Designing a minibinder against a Bacillus group-specific protein

The target is a group-specific protein from Bacillus.

Target sequence: MKHIKSTLPIQLFEKKYFNIVIAGRTMATIEVLCFDENKYAAQAKIIETNKEISTAVCNPSCFKTLDDALQEIVSLIDEEIKDNDWVKKTIVNTK

Starting binder sequence: MTIEEEFEEYMKPIMENIKERGMSKSDARWEILIGQYSFQKKNPDVPDKELAKFANRLIKKIFGQ

Co-folded model of the target and the binder:
């Protein structure tokens, strides 16, 4: 339950930030916008390429939980960076 | 007027603000999502899939994608 009061007709939207780190290197950043308890959307940026990825324009565009939005954007990041040289090097070194 | 045309008219002030402030594509997407959310509250019969298509087309109009 939220008890934030204002004399103005404001809306409050929470934004959460995450880093994707592989072997000490940040590979991507994630932002999640929380519209309400049942509606979340995520965006990401791939650090090396500056490529932007967003669940906001994918079908479905919004997720009912934070975890669902995170899982989707992480899966999109996985596909984007799976062939990255640092990622490949890390996989080989951890065998 | 089609529901997409209604959405575009609703979003016009947001689009003008995006252009006026020179927002990045990333920041613009958040502003569009907020407008999309507000529009859906007023038009609950519009499916999420359709709103996503409408928002995508707006982003393409502004940023050429």
């Amino acid at each position: 339950m939220k008890h934030i009061k204002s004399t103005l007709p404001i809306q409050l939207f929470e934004k959460k930030y995450f880093n994707i780190v592989i072997a000490g290197r940040t590979m991507a950043t994630i932002e999640v916008l929380c519209f309400d308890e049942n509606k979340y959307a995520a965006q990401a940026k791939i650090i090396e390429t500056n490529k932007e990825i967003s669940t906001a324009v994918c079908n479905p565009s919004c997720f009912k939980t934070l975890d669902d939005a995170l899982q989707e954007i992480v899966s999109l990041i996985d596909e984007e960076i799976k062939d990255n040289d640092w990622v490949k090097k890390t996989i080989v070194n951890t065998k | 007027m089609t529901i997409e045309e209604e959405f575009e008219e609703y979003m016009k002030p947001i689009m003008e603000n995006i252009k006026e402030r020179g927002m990045s594509k990333s920041d613009a997407r958040w502003e569009i999502l907020i407008g999309q959310y507000s529009f859906q509250k007023k038009n609950p019969d519009v499916p999420d899939k359709e709103l996503a298509k409408f928002a995508n087309r707006l982003i393409k109009k502004i940023f050429g994608q």

All structures and effects on binding described here come from computational prediction, not from experiment.

The first variant puts proline in place of Arg29, in the binder's second helix, and computed binding stays about level. Arginine rests against the target's Gln43 and Ser54, which proline only grazes. Elsewhere, binder Ser38 gains a hydrogen bond to target Gln11, while the third helix loses contacts with target Val57 and Asn59. The starting design remains the best design so far.

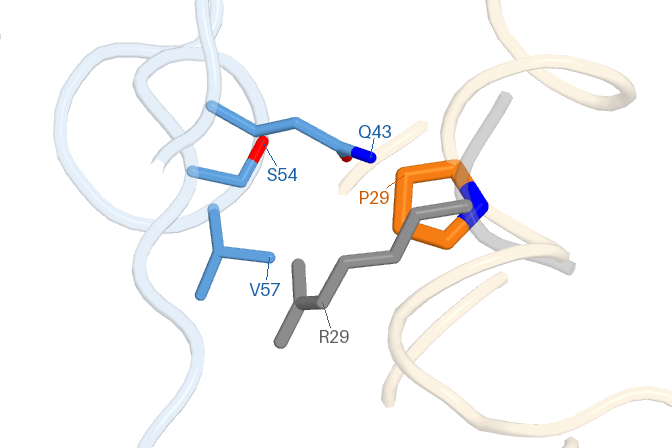
Proline in place of binder Arg29, near target Gln43, Ser54 and Val57, with the old side chain gray, the new one orange and target residues blue. Only one of the repeated predictions is pictured each time, with dashes for its possible hydrogen bonds; the discussion ignores those that don't recur across predictions.

Isoleucine in place of the binder's Leu33 makes no appreciable difference to predicted binding. Both side chains reach from the second helix to target Phe35 and Ala56, and their equal size and similar hydrophobicity probably let them do the same job. Leucine stays.

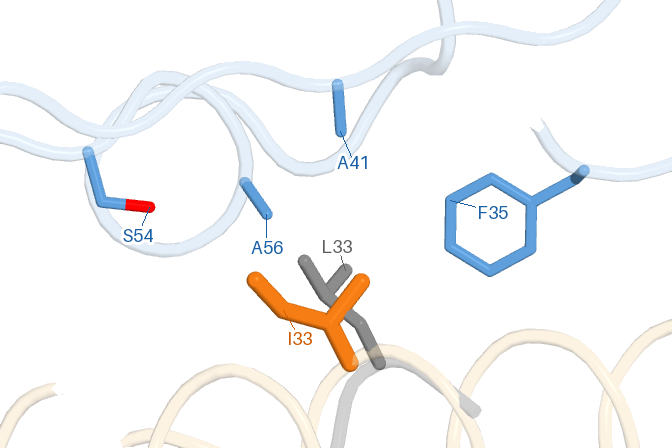
Isoleucine in place of binder Leu33, with target Phe35, Ala41, Ser54 and Ala56.

Tyrosine in place of Ser26, near the start of the binder's second helix, is predicted to improve binding. Serine reaches only target Gln43, through hydrogen bonds. Tyrosine keeps the bond from its backbone to Gln43, adds another to target Glu52, and lays its ring along target Gln43, Ala44, Lys45 and Glu52, while its hydroxyl bonds to target Glu31. The likely advantage is a side chain that covers more surface and still ends in a polar group. This becomes the best design so far.

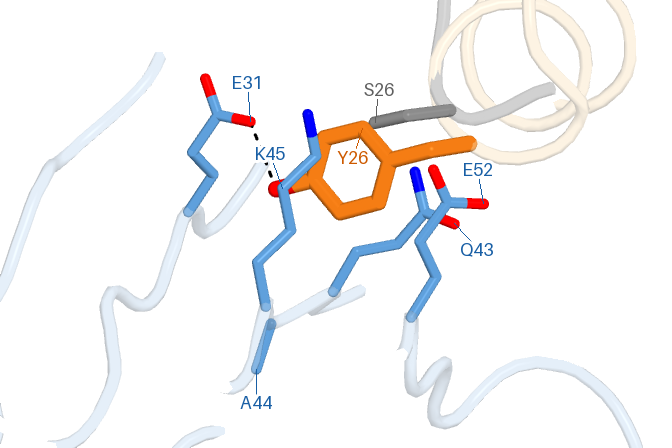
Tyrosine in place of binder Ser26, with target Glu31, Gln43, Ala44, Lys45 and Glu52.

With glutamate in place of Gln36, further along the same helix, computed binding goes up. Glutamine hardly meets target Ser61, whereas glutamate forms a hydrogen bond with it, plausibly because a carboxylate is a strong acceptor for a hydroxyl. Binder Leu33, Ile34 and Tyr37 also gain contacts with target Ala41, Phe35 and Asp36, respectively, although binder Asn56 loses a hydrogen bond to the backbone of target Val57. Glu36 is carried forward.

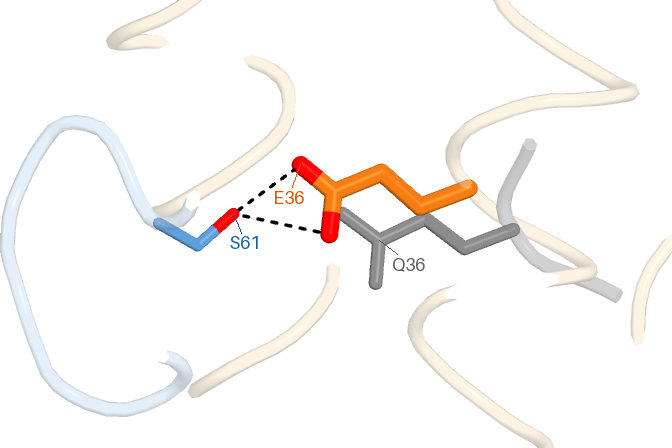
Glutamate in place of binder Gln36, beside target Ser61.

Proline in place of Arg29 returns, now in a binder carrying Tyr26 and Glu36, and is expected to hurt binding severely. Arginine here lies against target Ser54 and Ala56; with proline, the binder cannot be placed reliably on the target. Proline lacks the backbone hydrogen that a helix uses for bonding, but that alone cannot explain why it is tolerated in the starting design. Its cost apparently depends on the surrounding sequence, and it is not kept.

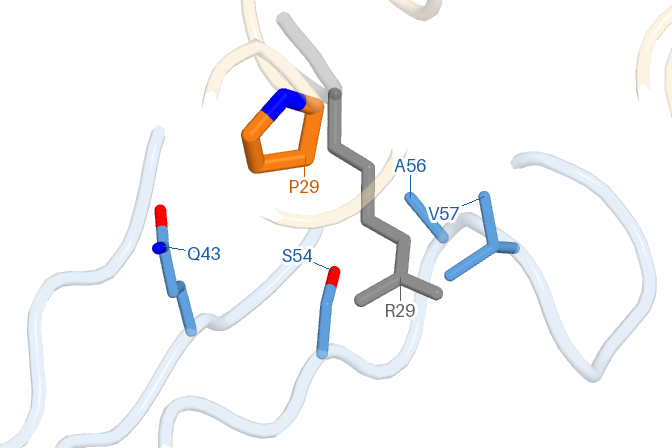
Proline in place of binder Arg29, with target Gln43, Ser54, Ala56 and Val57.

The next variant gives the binder glutamine in place of Tyr26, tyrosine in place of Leu33, tryptophan in place of Tyr37 and histidine in place of Lys49. Computed binding drops sharply. Gln26 lacks tyrosine's hydrogen bond to target Glu31 and its contact with target Lys45. In the third helix, His49 gives up lysine's contact with target Asn59, and the bond from binder Glu36 to target Ser61 also disappears. The larger rings find new partners, Tyr33 bonding to target Thr55 and Trp37 touching target Gln11, but these seem not to compensate. No single replacement can be blamed, and none is retained.

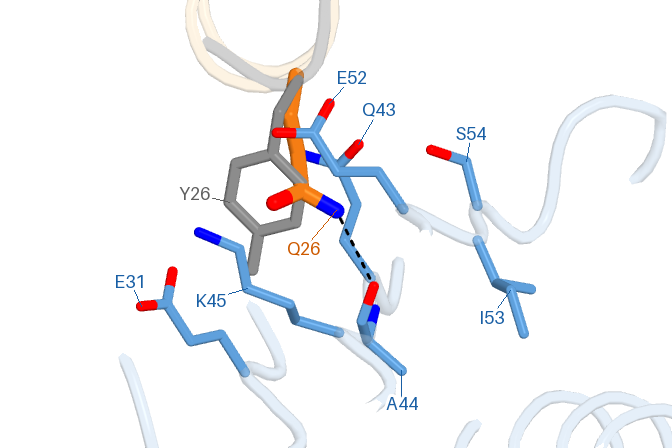
Glutamine in place of binder Tyr26, among target residues including Glu31, Gln43, Ala44, Lys45 and Glu52.

Glutamate in place of Trp30, in the binder's second helix, is predicted to impair binding. Tryptophan spreads over the target's Lys15, Glu31, Leu33, Ala41, Ala42 and Gln43. Glutamate still touches target Leu33, forms a salt bridge with Lys15 and bonds to Gln43 through its backbone, but it covers less surface and brings a negative charge close to Glu31. Those costs probably outweigh the new bonds, and the best design so far is unchanged.

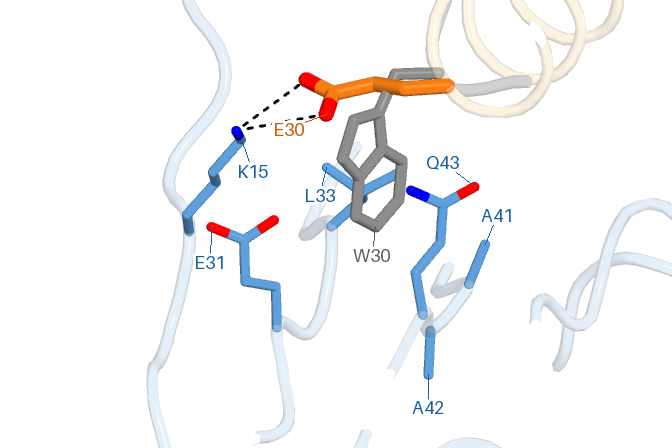
Glutamate in place of binder Trp30, with target Lys15, Glu31, Leu33, Ala41, Ala42 and Gln43.

Another variant combines valine in place of Ile18, leucine in place of Arg29, glutamate in place of Trp30 and arginine in place of Lys49. Together these binder replacements are expected to help binding. Position 18, in the first helix, has no lasting contact with the target before or after. Leu29 lies against target Ser54 and Ala56 as arginine does, and Glu30 makes the same mixed set of contacts as it does alone. Arg49 adds backbone-mediated hydrogen bonds to the existing contact with target Asn59, and binder Ile59 settles against target Ala56 and Val57. Since Glu30 alone is unfavorable, its companions presumably offset its cost, though their shares cannot be separated. All four enter the best design so far.

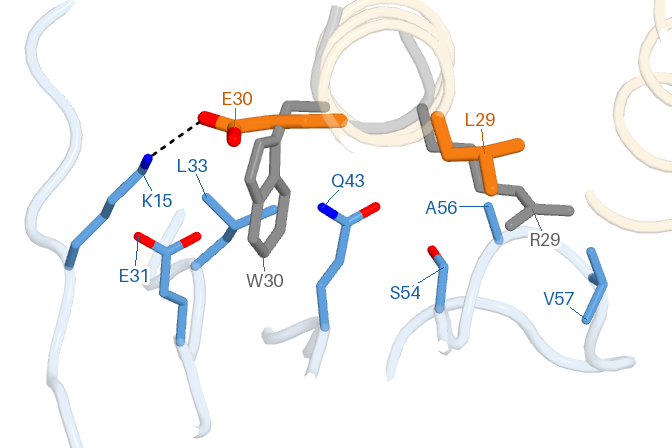
Glutamate in place of binder Trp30 and leucine in place of binder Arg29, near target Lys15, Glu31, Leu33, Gln43, Ser54 and Ala56.

When the binder takes isoleucine in place of Leu29, alanine in place of Glu30, glutamate in place of Lys53 and histidine in place of Asn56, computed binding falls a long way. Ile29 keeps target Ser54 but loses Ala56, Ala30 cannot form the salt bridge with target Lys15, and binder Tyr26 loses its bond to target Glu31. In the third helix, Glu53 gains a contact with target Pro60, and His56 extends along the target from Ala56 to Pro60, where asparagine meets only Val57. The second helix's losses may matter more than these gains, but the individual effects are unresolved. The variant is set aside.

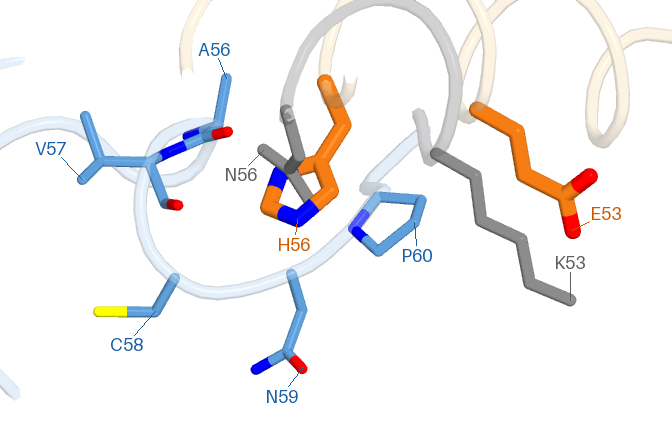
Histidine in place of binder Asn56 and glutamate in place of binder Lys53, with target Ala56, Val57, Cys58, Asn59 and Pro60.

Lysine in place of the binder's Tyr26 is expected to hurt binding. It trades the hydrogen bond with target Glu31 for a salt bridge and preserves the backbone's bonds to target Gln43 and Glu52, yet no longer covers target Ala44 and Lys45. This suggests that a broad, rigid ring is worth more here than a complementary charge on a flexible chain. Tyrosine stays.

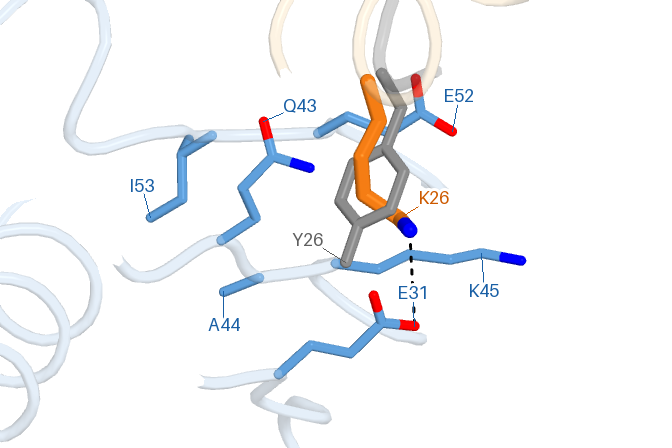
Lysine in place of binder Tyr26, near target Glu31, Gln43, Ala44, Lys45 and Glu52.

With leucine in place of Tyr37, in the binder's second helix, computed binding goes down. Tyrosine sits against target Phe13, Phe35 and Lys39 and hydrogen-bonds to target Asp36. Leucine keeps Phe35 and Lys39 and reaches target Cys62, but loses Phe13 and Asp36. A patch with aromatic rings beside a carboxylate seems better served by a ring bearing a hydroxyl, and Tyr37 is retained.

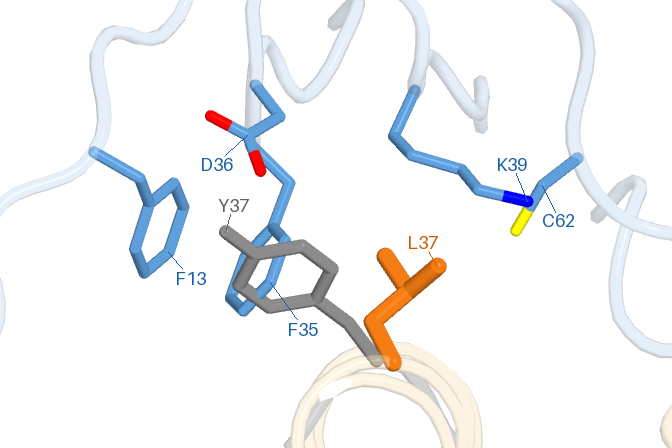
Leucine in place of binder Tyr37, with target Phe13, Phe35, Asp36, Lys39 and Cys62.

In the binder's third helix, leucine in place of Asp48 is predicted to impair binding. Aspartate forms a salt bridge with target Lys39; leucine touches that lysine but cannot pair with its charge. With no other contact changing, the missing salt bridge is the likeliest cause. Aspartate remains.

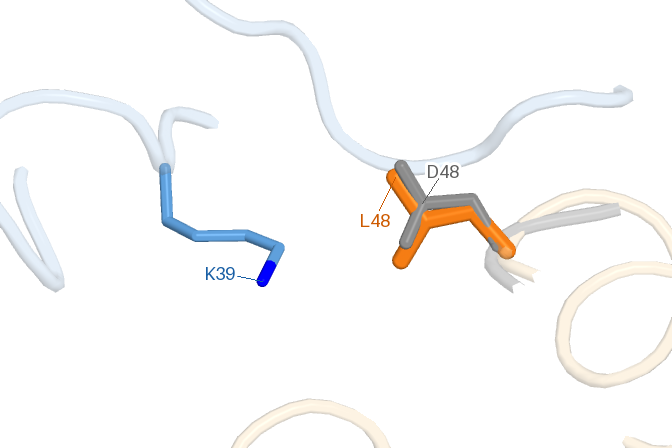
Leucine in place of binder Asp48, beside target Lys39.

Leucine in place of the binder's Glu36 sends computed binding steeply down. Its nonpolar side chain cannot accept the hydrogen bond from target Ser61 and merely brushes that residue. Binder Leu29 also loses target Ala56, and binder Arg49 loses part of its hold on target Asn59. Glu36 may therefore help seat both helices, and it stays.

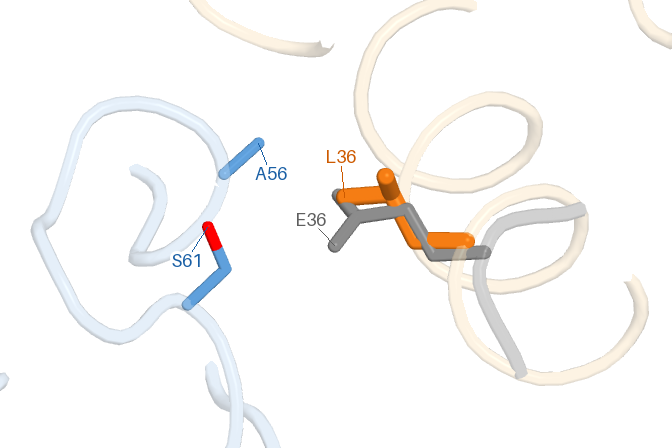
Leucine in place of binder Glu36, with target Ala56 and Ser61.

The next variant alters the second helix with valine in place of Tyr26, tyrosine in place of Glu30, proline in place of Ile34 and arginine in place of Gln40. The combination is predicted to impair binding greatly. The original residues engage target Glu31, Lys15, the Phe13 and Phe35 pair, and Lys39, respectively, but the variant yields no dependable bound structure to compare. A mid-helix proline and the loss of the Tyr26 ring are both plausible causes, neither isolated here. Nothing is carried forward.

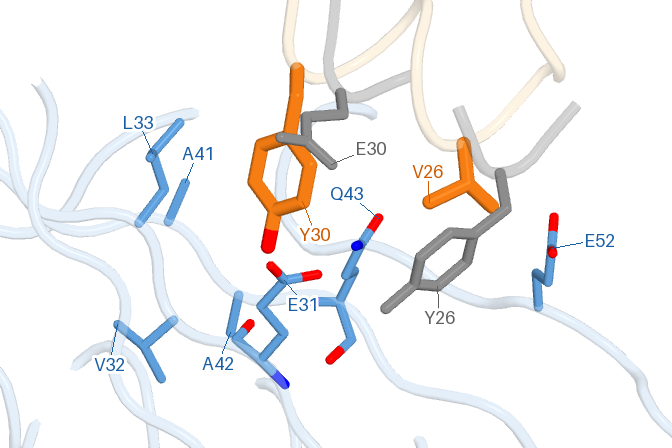
Tyrosine in place of binder Glu30 and valine in place of binder Tyr26, near target Glu31, Leu33, Ala41, Gln43 and Glu52.

Asparagine in place of Ser38, in the binder's second helix, is expected to help binding. Both residues hydrogen-bond to target Gln11, so the contacts do not explain the gain, although the longer amide might make that bond with better geometry. Asn38 joins the best design so far.

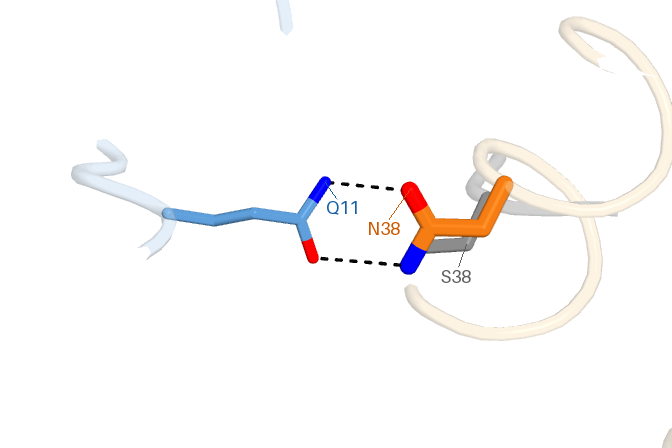
Asparagine in place of binder Ser38, beside target Gln11.

With valine in place of Ala52, in the binder's third helix, computed binding goes down by a wide margin. Alanine fits against target Asn59 and Pro60, while valine keeps only Asn59. Binder Asp48 loses its salt bridge to target Lys39, and binder Arg49 its hydrogen bonds with Asn59. The branched side chain probably needs more room than is available and displaces its neighbors. Alanine is kept.

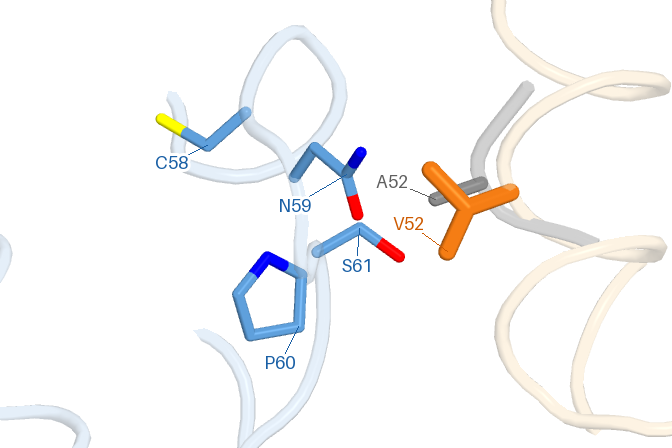
Valine in place of binder Ala52, with target Cys58, Asn59, Pro60 and Ser61.

Another variant gives the binder lysine in place of Glu36, arginine in place of Tyr37, aspartate in place of Asn38 and arginine in place of Ala52. It is expected to hurt binding badly. The old residues meet target Ser61, Asp36, Gln11 and Pro60, respectively, whereas no trustworthy arrangement of the new complex emerges. Added positive charge near target Lys39 and crowding at binder position 52 could each contribute, but there are no reliable contacts to check this against. The variant is dropped.

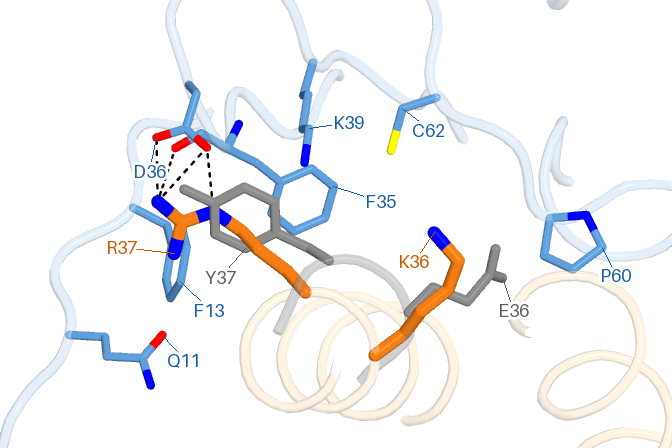
Arginine in place of binder Tyr37 and lysine in place of binder Glu36, near target Gln11, Phe13, Phe35, Asp36, Lys39 and Pro60.

The best design overall is the one that introduces Asn38, and it is predicted to bind far better than the start. It also carries Val18, Tyr26, Leu29, Glu30, Glu36 and Arg49.

Final binder sequence: MTIEEEFEEYMKPIMENVKERGMSKYDALEEILIGEYNFQKKNPDVPDRELAKFANRLIKKIFGQ

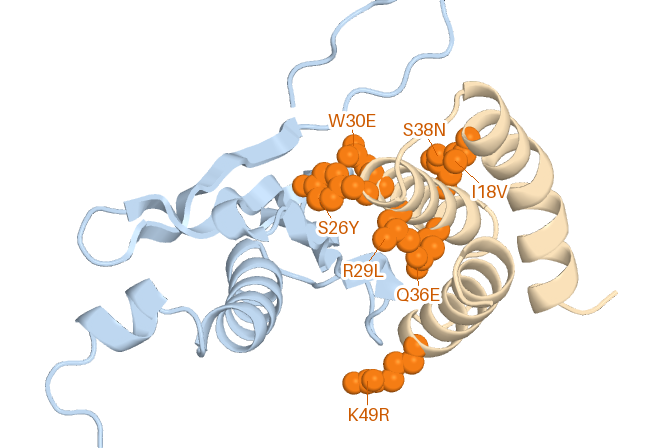
The whole final complex, with the target pale blue, the binder pale orange and side chains that differ from the start as orange spheres.

Against this target, the predictions favor a second helix with tyrosines at binder positions 26 and 37, each covering surface while bonding to a target carboxylate, Glu31 and Asp36 respectively. Between them, hydrophobic side chains at 29, 33 and 34 cover the target around Ala56, Ala41, Phe13 and Phe35, with leucine and isoleucine comparable at 33 in the starting design. Glutamate is favored at 36, facing target Ser61, and asparagine at 38, facing target Gln11. At 30, tryptophan does better than glutamate in the direct comparison, and glutamate is carried only as part of a combination.

In the third helix, the predictions favor aspartate at 48 to pair with target Lys39 and a small alanine at 52 against target Asn59 and Pro60. Arginine at 49 bonds to the same target loop, though its separate value is untested. They argue against removing either tyrosine ring, putting leucine in place of the acids at 36 or 48, and adding bulk at 52. Proline in the second helix is a risk, even at a position where an earlier design tolerates it.